# Mutating a minibinder against a DUF6883 protein

The starting design is an 80-residue minibinder that lays its sheet against a strand and a helix of its target, a DUF6883 domain-containing protein from Methylobacterium.

Target sequence: MTDGFVAVTWVVEHAKITRYLLDLSHKEGGSKAKYLLALGFTPDDPETLASALVRHALAHMPGRHVDPPIGLRRVIFEGETETPDGRSLSICAVWELTTLTEIRLITVVPLTK

Starting binder: GLPFKLKEIGKNKYEVIDPKQKDPSIRYVFVIEGNKLYLFPFDNKKKETRAQVIIYKKPMTKKEIEEGMKELYSEALKNQ

Predicted starting complex, target first:
């Protein structure tokens, strides 16, 4: 009957995009911002990167599951997806299972350089 | 069919038009990609993107997509 099922809500906080991932002046995020901005993502439209990250994760299921000694289970997705302008988004995305039904983006690491 | 209307806003990308929707600050956008149906409730109040997805095991029929859209949207409204 039902061929698909949604078990988990995928959550990306917009502040993580605008104040970290796309913020060139961020101490730890500046190199990530250089990469992501060059691919056509912009901080005035955080929804575009957020949706791209969810689609990236689903394209690379089941991901690598990690149980850290402190904190919640993480799921790591590595690989490529297509950018808004037809280029390749090549990243390692780290997500955290915050509840039984919710997974939240922690960070993105470019796989090139 | 559907208890709401869809406005195509891009290739395989549809915004929900629902006059009965109680909170206009939330935009609901369906995306179809391969065997996946996504619903993105873009919520300005929470300043986050919250997505749900149905992954189909076989090629999706129009009826299966419409049933999935009703299920995803109904679930999203419960979480308002």
């Amino acid at each position: 009957m039902t061929d698909g099922f949604v078990a988990v809500t995928w959550v990306v906080e917009h502040a993580k995009i605008t104040r970290y991932l796309l913020d060139l002046s961020h101490k730890e995020g500046g190199s990530k911002a250089k990469y992501l901005l060059a691919l056509g993502f912009t901080p005035d439209d955080p929804e575009t990167l957020a949706s791209a990250l969810v689609r990236h994760a689903l394209a690379h299921m089941p991901g690598r599951h990690v149980d850290p000694p402190i904190g919640l289970r993480r799921v790591i997705f590595e690989g490529e997806t297509e950018t808004p302008d037809g280029r390749s988004l090549s990243i390692c995305a780290v997500w955290e299972l915050t509840t039984l039904t919710e997974i939240r983006l922690i960070t993105v690491v470019p796989l090139t350089k | 069919g559907l208890p709401f209307k869809l406005k195509e806003i891009g290739k395989n990308k549809y915004e929900v038009i629902d006059p009965k929707q109680k909170d206009p600050s939330i935009r609901y956008v369906f995306v179809i990609e391969g065997n996946k149906l996504y619903l993105f409730p873009f919520d300005n109040k929470k300043k986050e993107t919250r997505a749900q997805v149905i992954i189909y095991k076989k090629p999706m029929t129009k009826k299966e997509i419409e049933e999935g859209m009703k299920e995803l949207y109904s679930e999203a409204l419960k979480n308002q």

Residues belong to the binder unless marked as the target's. On strand 5, K47, T49 and A51 form backbone hydrogen bonds with target H14, V12 and W10. On strand 4, Y38 and F40 together cover target helix residues S51, V54, R55 and L58, while R27 and E33 on strand 3 form salt bridges with target E47 and R55. All structures and binding outcomes here are computed, with none tested experimentally.

## Step 1

How would A51S change the interaction with the target?

Result: It is predicted to weaken it. Serine keeps the backbone bond to target W10 but loses alanine's contact with target V54, and the R27 salt bridge disappears. A hydroxyl probably suits this nonpolar spot poorly, and A51 stays.

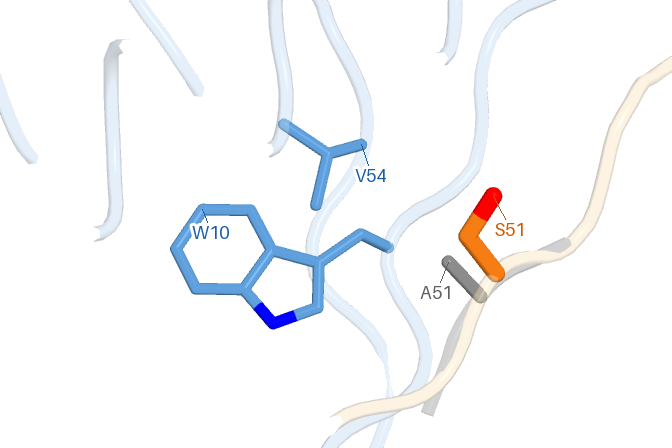
A51S beside target W10 and V54, with the old side chain gray, the new one orange and target residues blue. Here and below, any dashes link polar atoms that lie close in one sampled model; a bond that most other predictions lack is treated as absent in the text.

## Step 2

Claim: the V53F variant binds better than the best design so far. Agree or disagree?

Result: Disagree; predicted binding is about equal. Valine on strand 5 touches target L58, and phenylalanine also reaches target V6 and W10. The extra contact brings no evident benefit, so V53 stays.

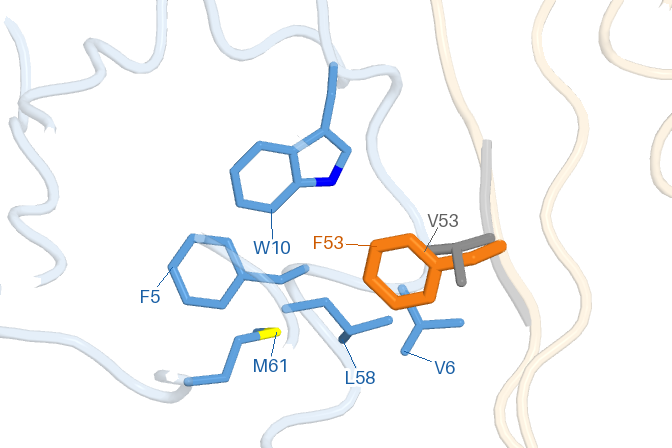
V53F among target F5, V6, W10, L58 and M61.

## Step 3

Claim: F40I with E48K leaves binding about the same. True or false?

Result: False; predicted binding is far worse, and the variant cannot be placed reliably on the target. The pair removes a ring from the target helix and puts a positive charge where E48 paired with target R104. Either could be responsible, and neither is kept.

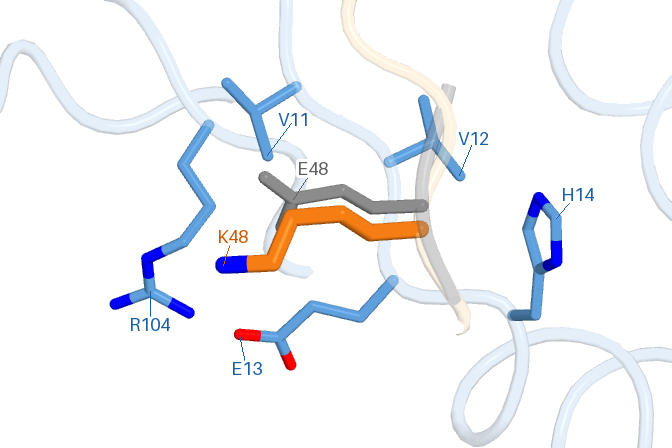
E48K near target V11, V12, E13, H14 and R104.

## Step 4

Does K57H weaken or strengthen the binder's grip?

Result: Neither; the modelled grip is essentially unchanged. This loop position trades a glancing contact with target D3 for packing against target G4. Target E47 gains a hydrogen bond from D43 but loses its salt bridge with R27. These exchanges may cancel, and K57 stays.

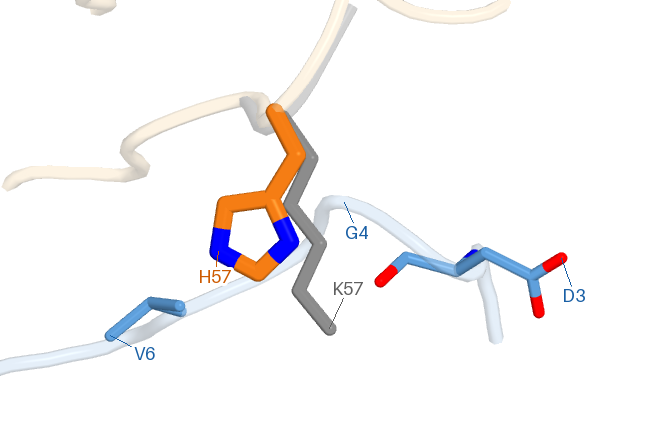
K57H near target D3, G4 and V6, with the old binder overlaid on the new pose.

## Step 5

How would F42R with T49L affect the interaction?

Result: They are predicted to weaken it greatly. F42 rests against target E47, whereas arginine finds no stable partner. Leucine keeps the backbone bond to target V12 but loses threonine's hydrogen bonds to target H14, plausibly in part because it lacks a hydroxyl. F40 and R27 also lose contacts, and both mutations are dropped.

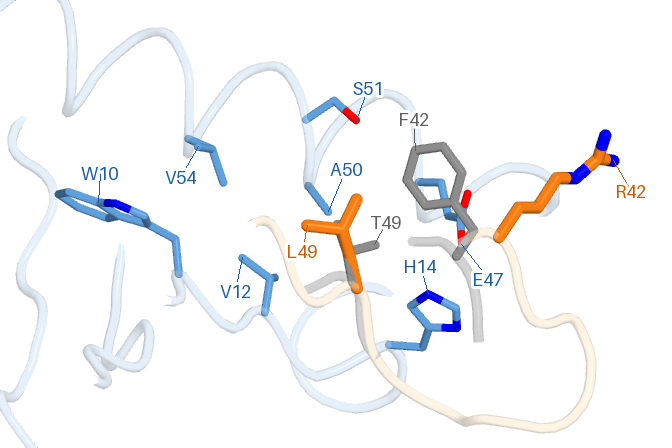
T49L and F42R near target V12, H14, E47 and A50.

## Step 6

Claim: K47G makes a better binder. Agree or disagree?

Result: Agree; it is predicted to bind better and is carried forward. Both residues make the same backbone bond to target H14, so the contacts do not explain the gain. Glycine's flexibility may ease strand pairing in this particular sequence.

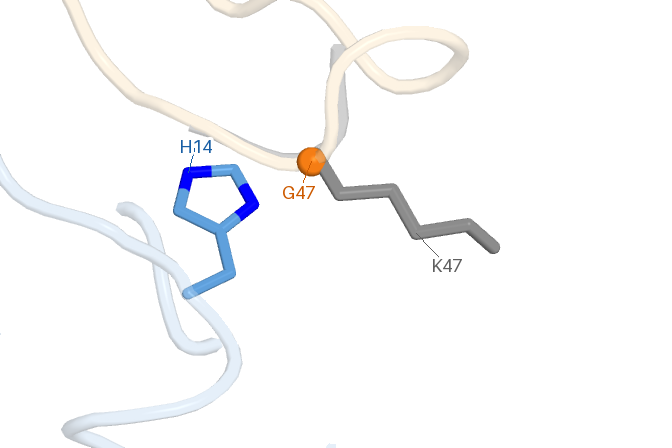
K47G beside target H14.

## Step 7

Claim: a variant with G47K and E71I binds about as well as the best design so far. True or false?

Result: False; computed binding is far worse. Lysine keeps the bond to target H14, while position 71, in helix 1, goes from grazing target T2 to resting on target F5. Q52 loses its contacts with target V6 and T9. Undoing step 6 probably contributes, though E71I is not tested alone. Neither is kept.

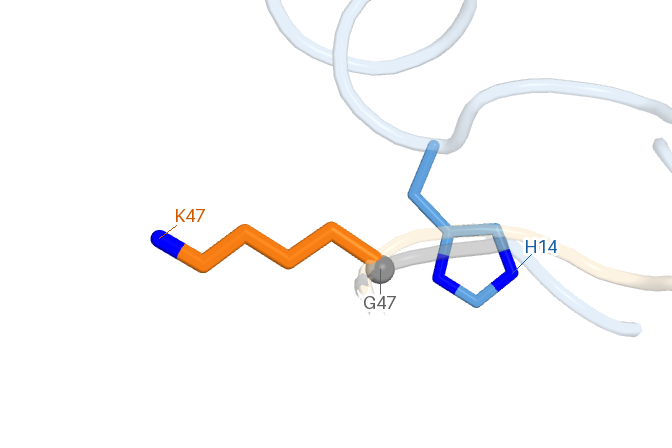
G47K beside target H14.

## Step 8

Do E48S and V53I together loosen or tighten the grip?

Result: They loosen the predicted grip considerably. Serine touches target E13 but gives up glutamate's contact with target V11 and salt bridge to target R104. Isoleucine still meets target L58. Losing the charge pair may matter, but so may the added bulk at 53. Both are discarded.

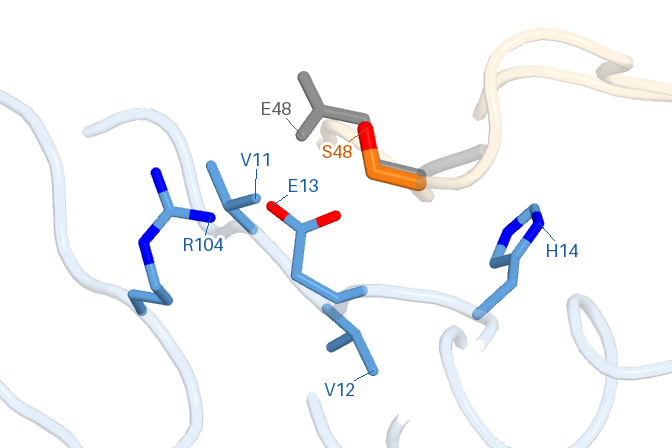
E48S near target V11, E13 and R104.

## Step 9

What would G47A with E75K do to the interaction?

Result: They are expected to weaken it sharply. Alanine preserves the backbone bond to target H14, and position 75 in helix 1 newly brushes target A7. The R27 salt bridge and the Q52 hydrogen bond to target T9 disappear. Reduced flexibility or the reversed charge could be the cause, and neither mutation is adopted.

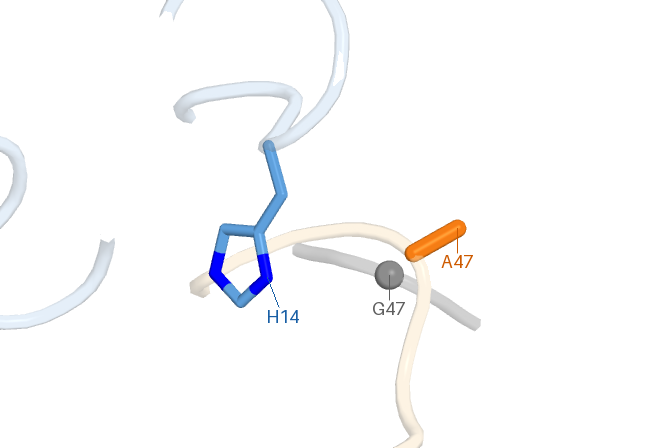
G47A beside target H14.

## Step 10

Claim: Y38W improves on the best design so far. Agree or disagree?

Result: Disagree; modelled binding is far worse. Like tyrosine, tryptophan covers target V54, R55 and L58, but neighbouring F40 loses target V54 and R55. The larger ring appears to crowd its neighbour, so Y38 stays.

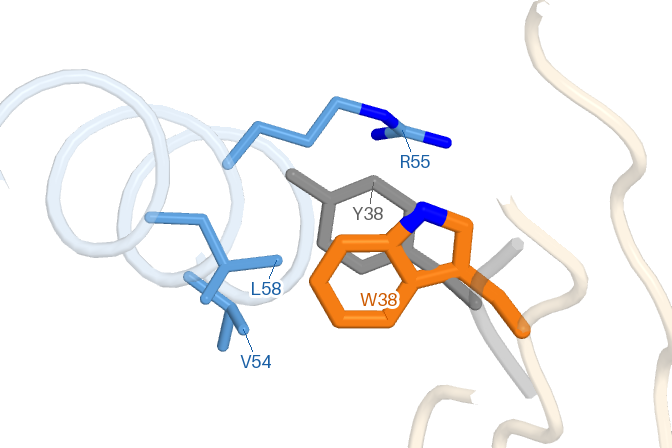
Y38W against target V54, R55 and L58.

## Step 11

Claim: F40Y with Q52K makes little difference to binding. True or false?

Result: False; the variant is predicted to bind worse. Tyrosine keeps target S51 but loses target V54 and R55, perhaps because its hydroxyl is hard to accommodate. On strand 5, lysine still touches target T9 but lacks glutamine's hydrogen bond to it and contact with target V6. Both mutations are dropped.

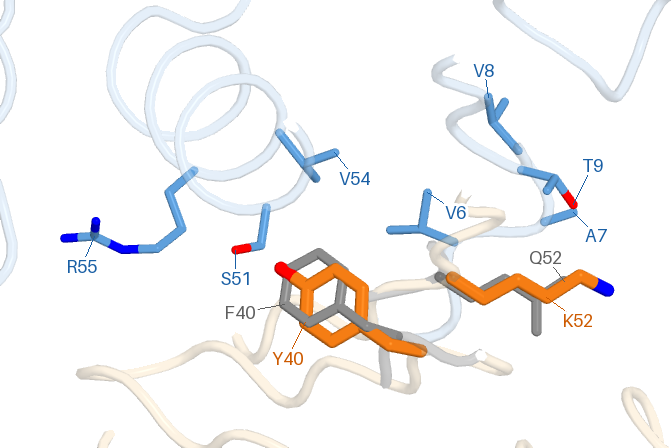
F40Y and Q52K near target V6, T9, S51, V54 and R55.

## Step 12

Do E48V and Q52I weaken or strengthen the grip?

Result: They strengthen the predicted grip, and both are carried forward. Valine gives up the salt bridge to target R104 and only skims target V11 through H14. Isoleucine touches target T9 without a hydrogen bond. F42 gains target S51, while R50 loses target V11 and E102 but escapes the like charge of target R104. Both new residues are beta-branched and may stabilize strand 5, though their effects cannot be separated.

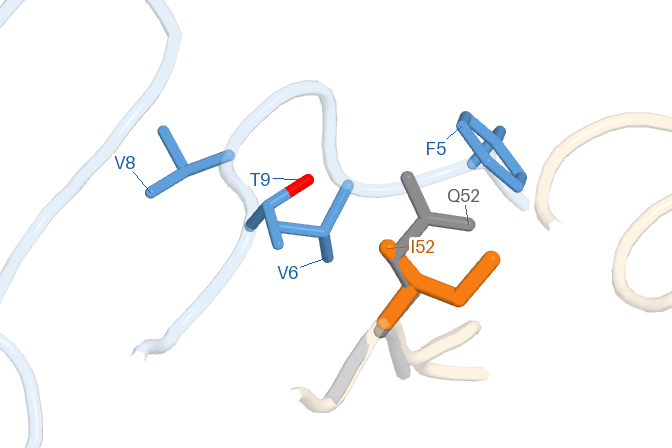
Q52I near target F5, V6, V8 and T9.

## Step 13

How would K13E, P41V and G47K together change the interaction?

Result: They are predicted to strengthen it, and all three are kept. On strand 2, position 13 gains a salt bridge to target R55 where lysine had no stable contact. Position 41 has no steady partner either way, but valine may support strand 4 better than proline. K47 keeps the backbone bond to target H14 and now packs against it too. No single mutation can be credited.

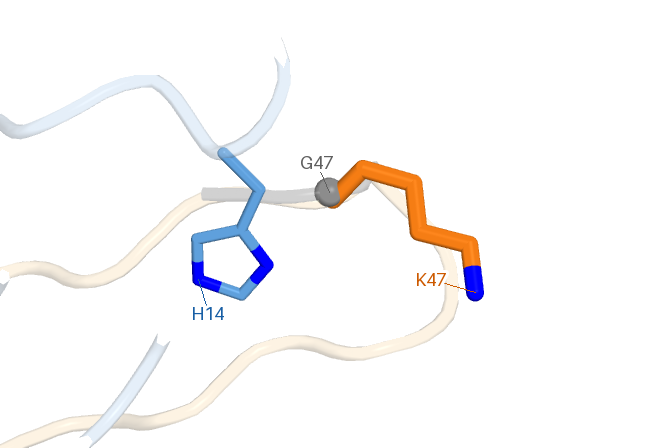
G47K next to target H14.

## Step 14

Claim: combining F40M, F42N and V48P gives a better binder. Agree or disagree?

Result: Disagree; expected binding is far worse. Methionine loses target V54 and R55, as does Y38. Asparagine loses target S51, and the E33 salt bridge breaks. Proline settles against target V11 and E13, and V53 gains a backbone bond to target V8, but this apparently cannot offset poorer helix coverage. None is kept.

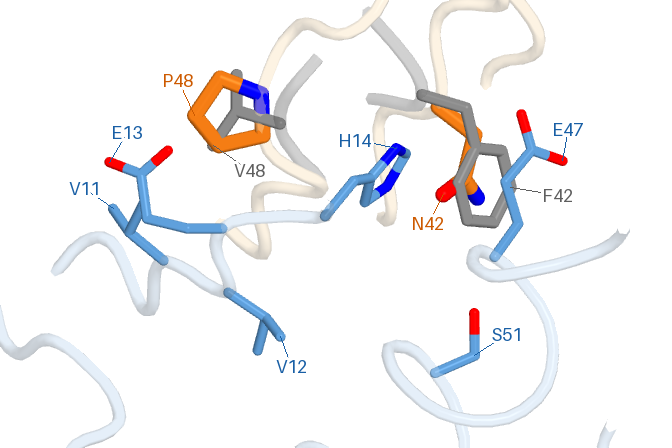
V48P and F42N near target V11, E13, E47 and S51.

## Step 15

Claim: F40L with K47R binds about as well as the best design so far. True or false?

Result: False; computed binding is worse. Arginine reproduces lysine's contacts with target H14, but leucine retains only target S51, and E33, Y38 and I55 also lose contacts with the target helix. The missing ring is the likelier cause, although it is not isolated. Both are discarded.

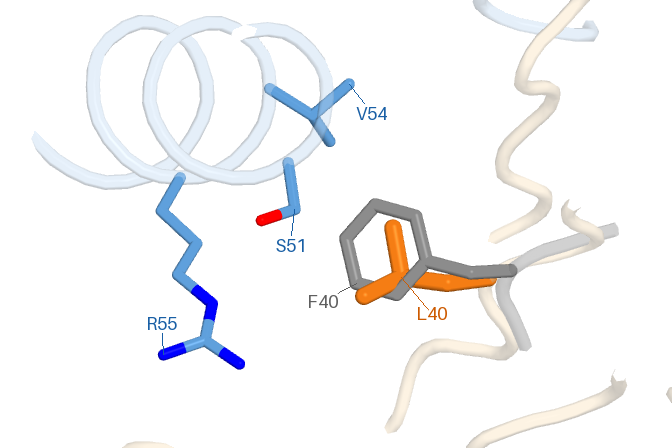
F40L beside target S51, V54 and R55.

## Step 16

Does F42I loosen or tighten the grip?

Result: Neither; the predicted grip is about the same. Isoleucine keeps contact with target E47 and loses target S51, suggesting that a smaller nonpolar side chain suffices here. F42 stays.

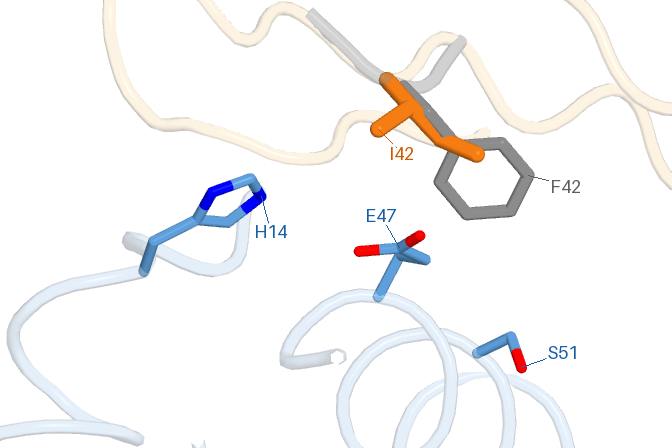
F42I near target H14, E47 and S51.

## Step 17

How would F40L with R50H alter the interaction?

Result: They are predicted to weaken it. Leucine holds target S51 and V54 but misses target R55. Histidine, on strand 5, keeps target T9 and adds target V11, while I55 shifts from target L58 to target M61. Leucine's shorter reach is again a plausible cause, and neither mutation is kept.

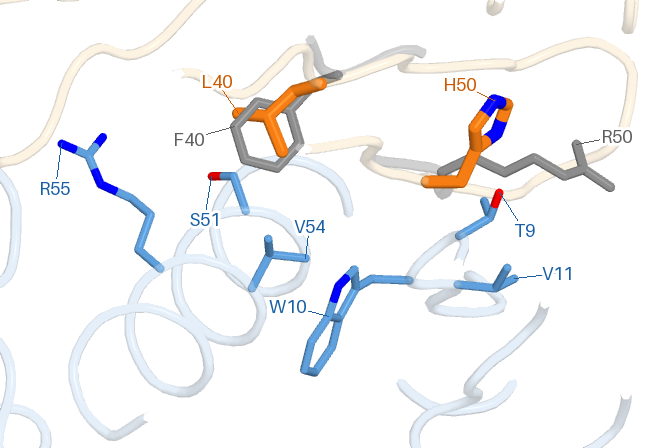
F40L and R50H near target T9, V11, S51, V54 and R55.

## What this target wants from a binder

The best design overall comes from step 13 and is predicted to bind far better than the start, with a confidently modelled interface. It carries K13E, P41V, E48V and Q52I, and position 47 is back to lysine.

Final binder: GLPFKLKEIGKNEYEVIDPKQKDPSIRYVFVIEGNKLYLFVFDNKKKVTRAIVIIYKKPMTKKEIEEGMKELYSEALKNQ

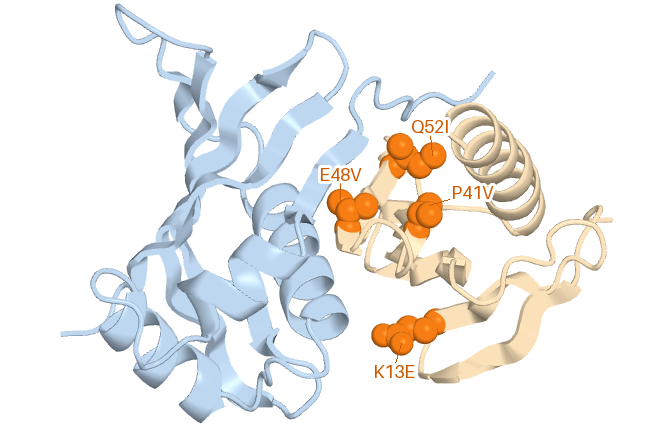
The final complex, with the target pale blue, the binder pale orange and side chains that differ from the start as orange spheres.

The predictions favor a strand that pairs with target H14, V12 and W10 through binder positions 47, 49 and 51, with hydrogen-bonding threonine at 49 and small, nonpolar alanine at 51. Glycine and lysine at 47 each appear in an improved design. Beta-branched V48 and I52 are favored as a pair, even at the cost of salt bridges.

Against the target helix, the predictions favor aromatic Y38 and F40, with K36, V53 and I55 around target L58 and either phenylalanine or isoleucine at 42. Complementary charges border this patch: binder E13 and E33 meet target R55, and binder R27 meets target E47.

They argue against serine at 51 and tryptophan at 38. Replacing F40 also looks risky, since every variant lacking it fares worse, though each carries other mutations too. Extra contact alone, as with V53F, need not improve predicted binding.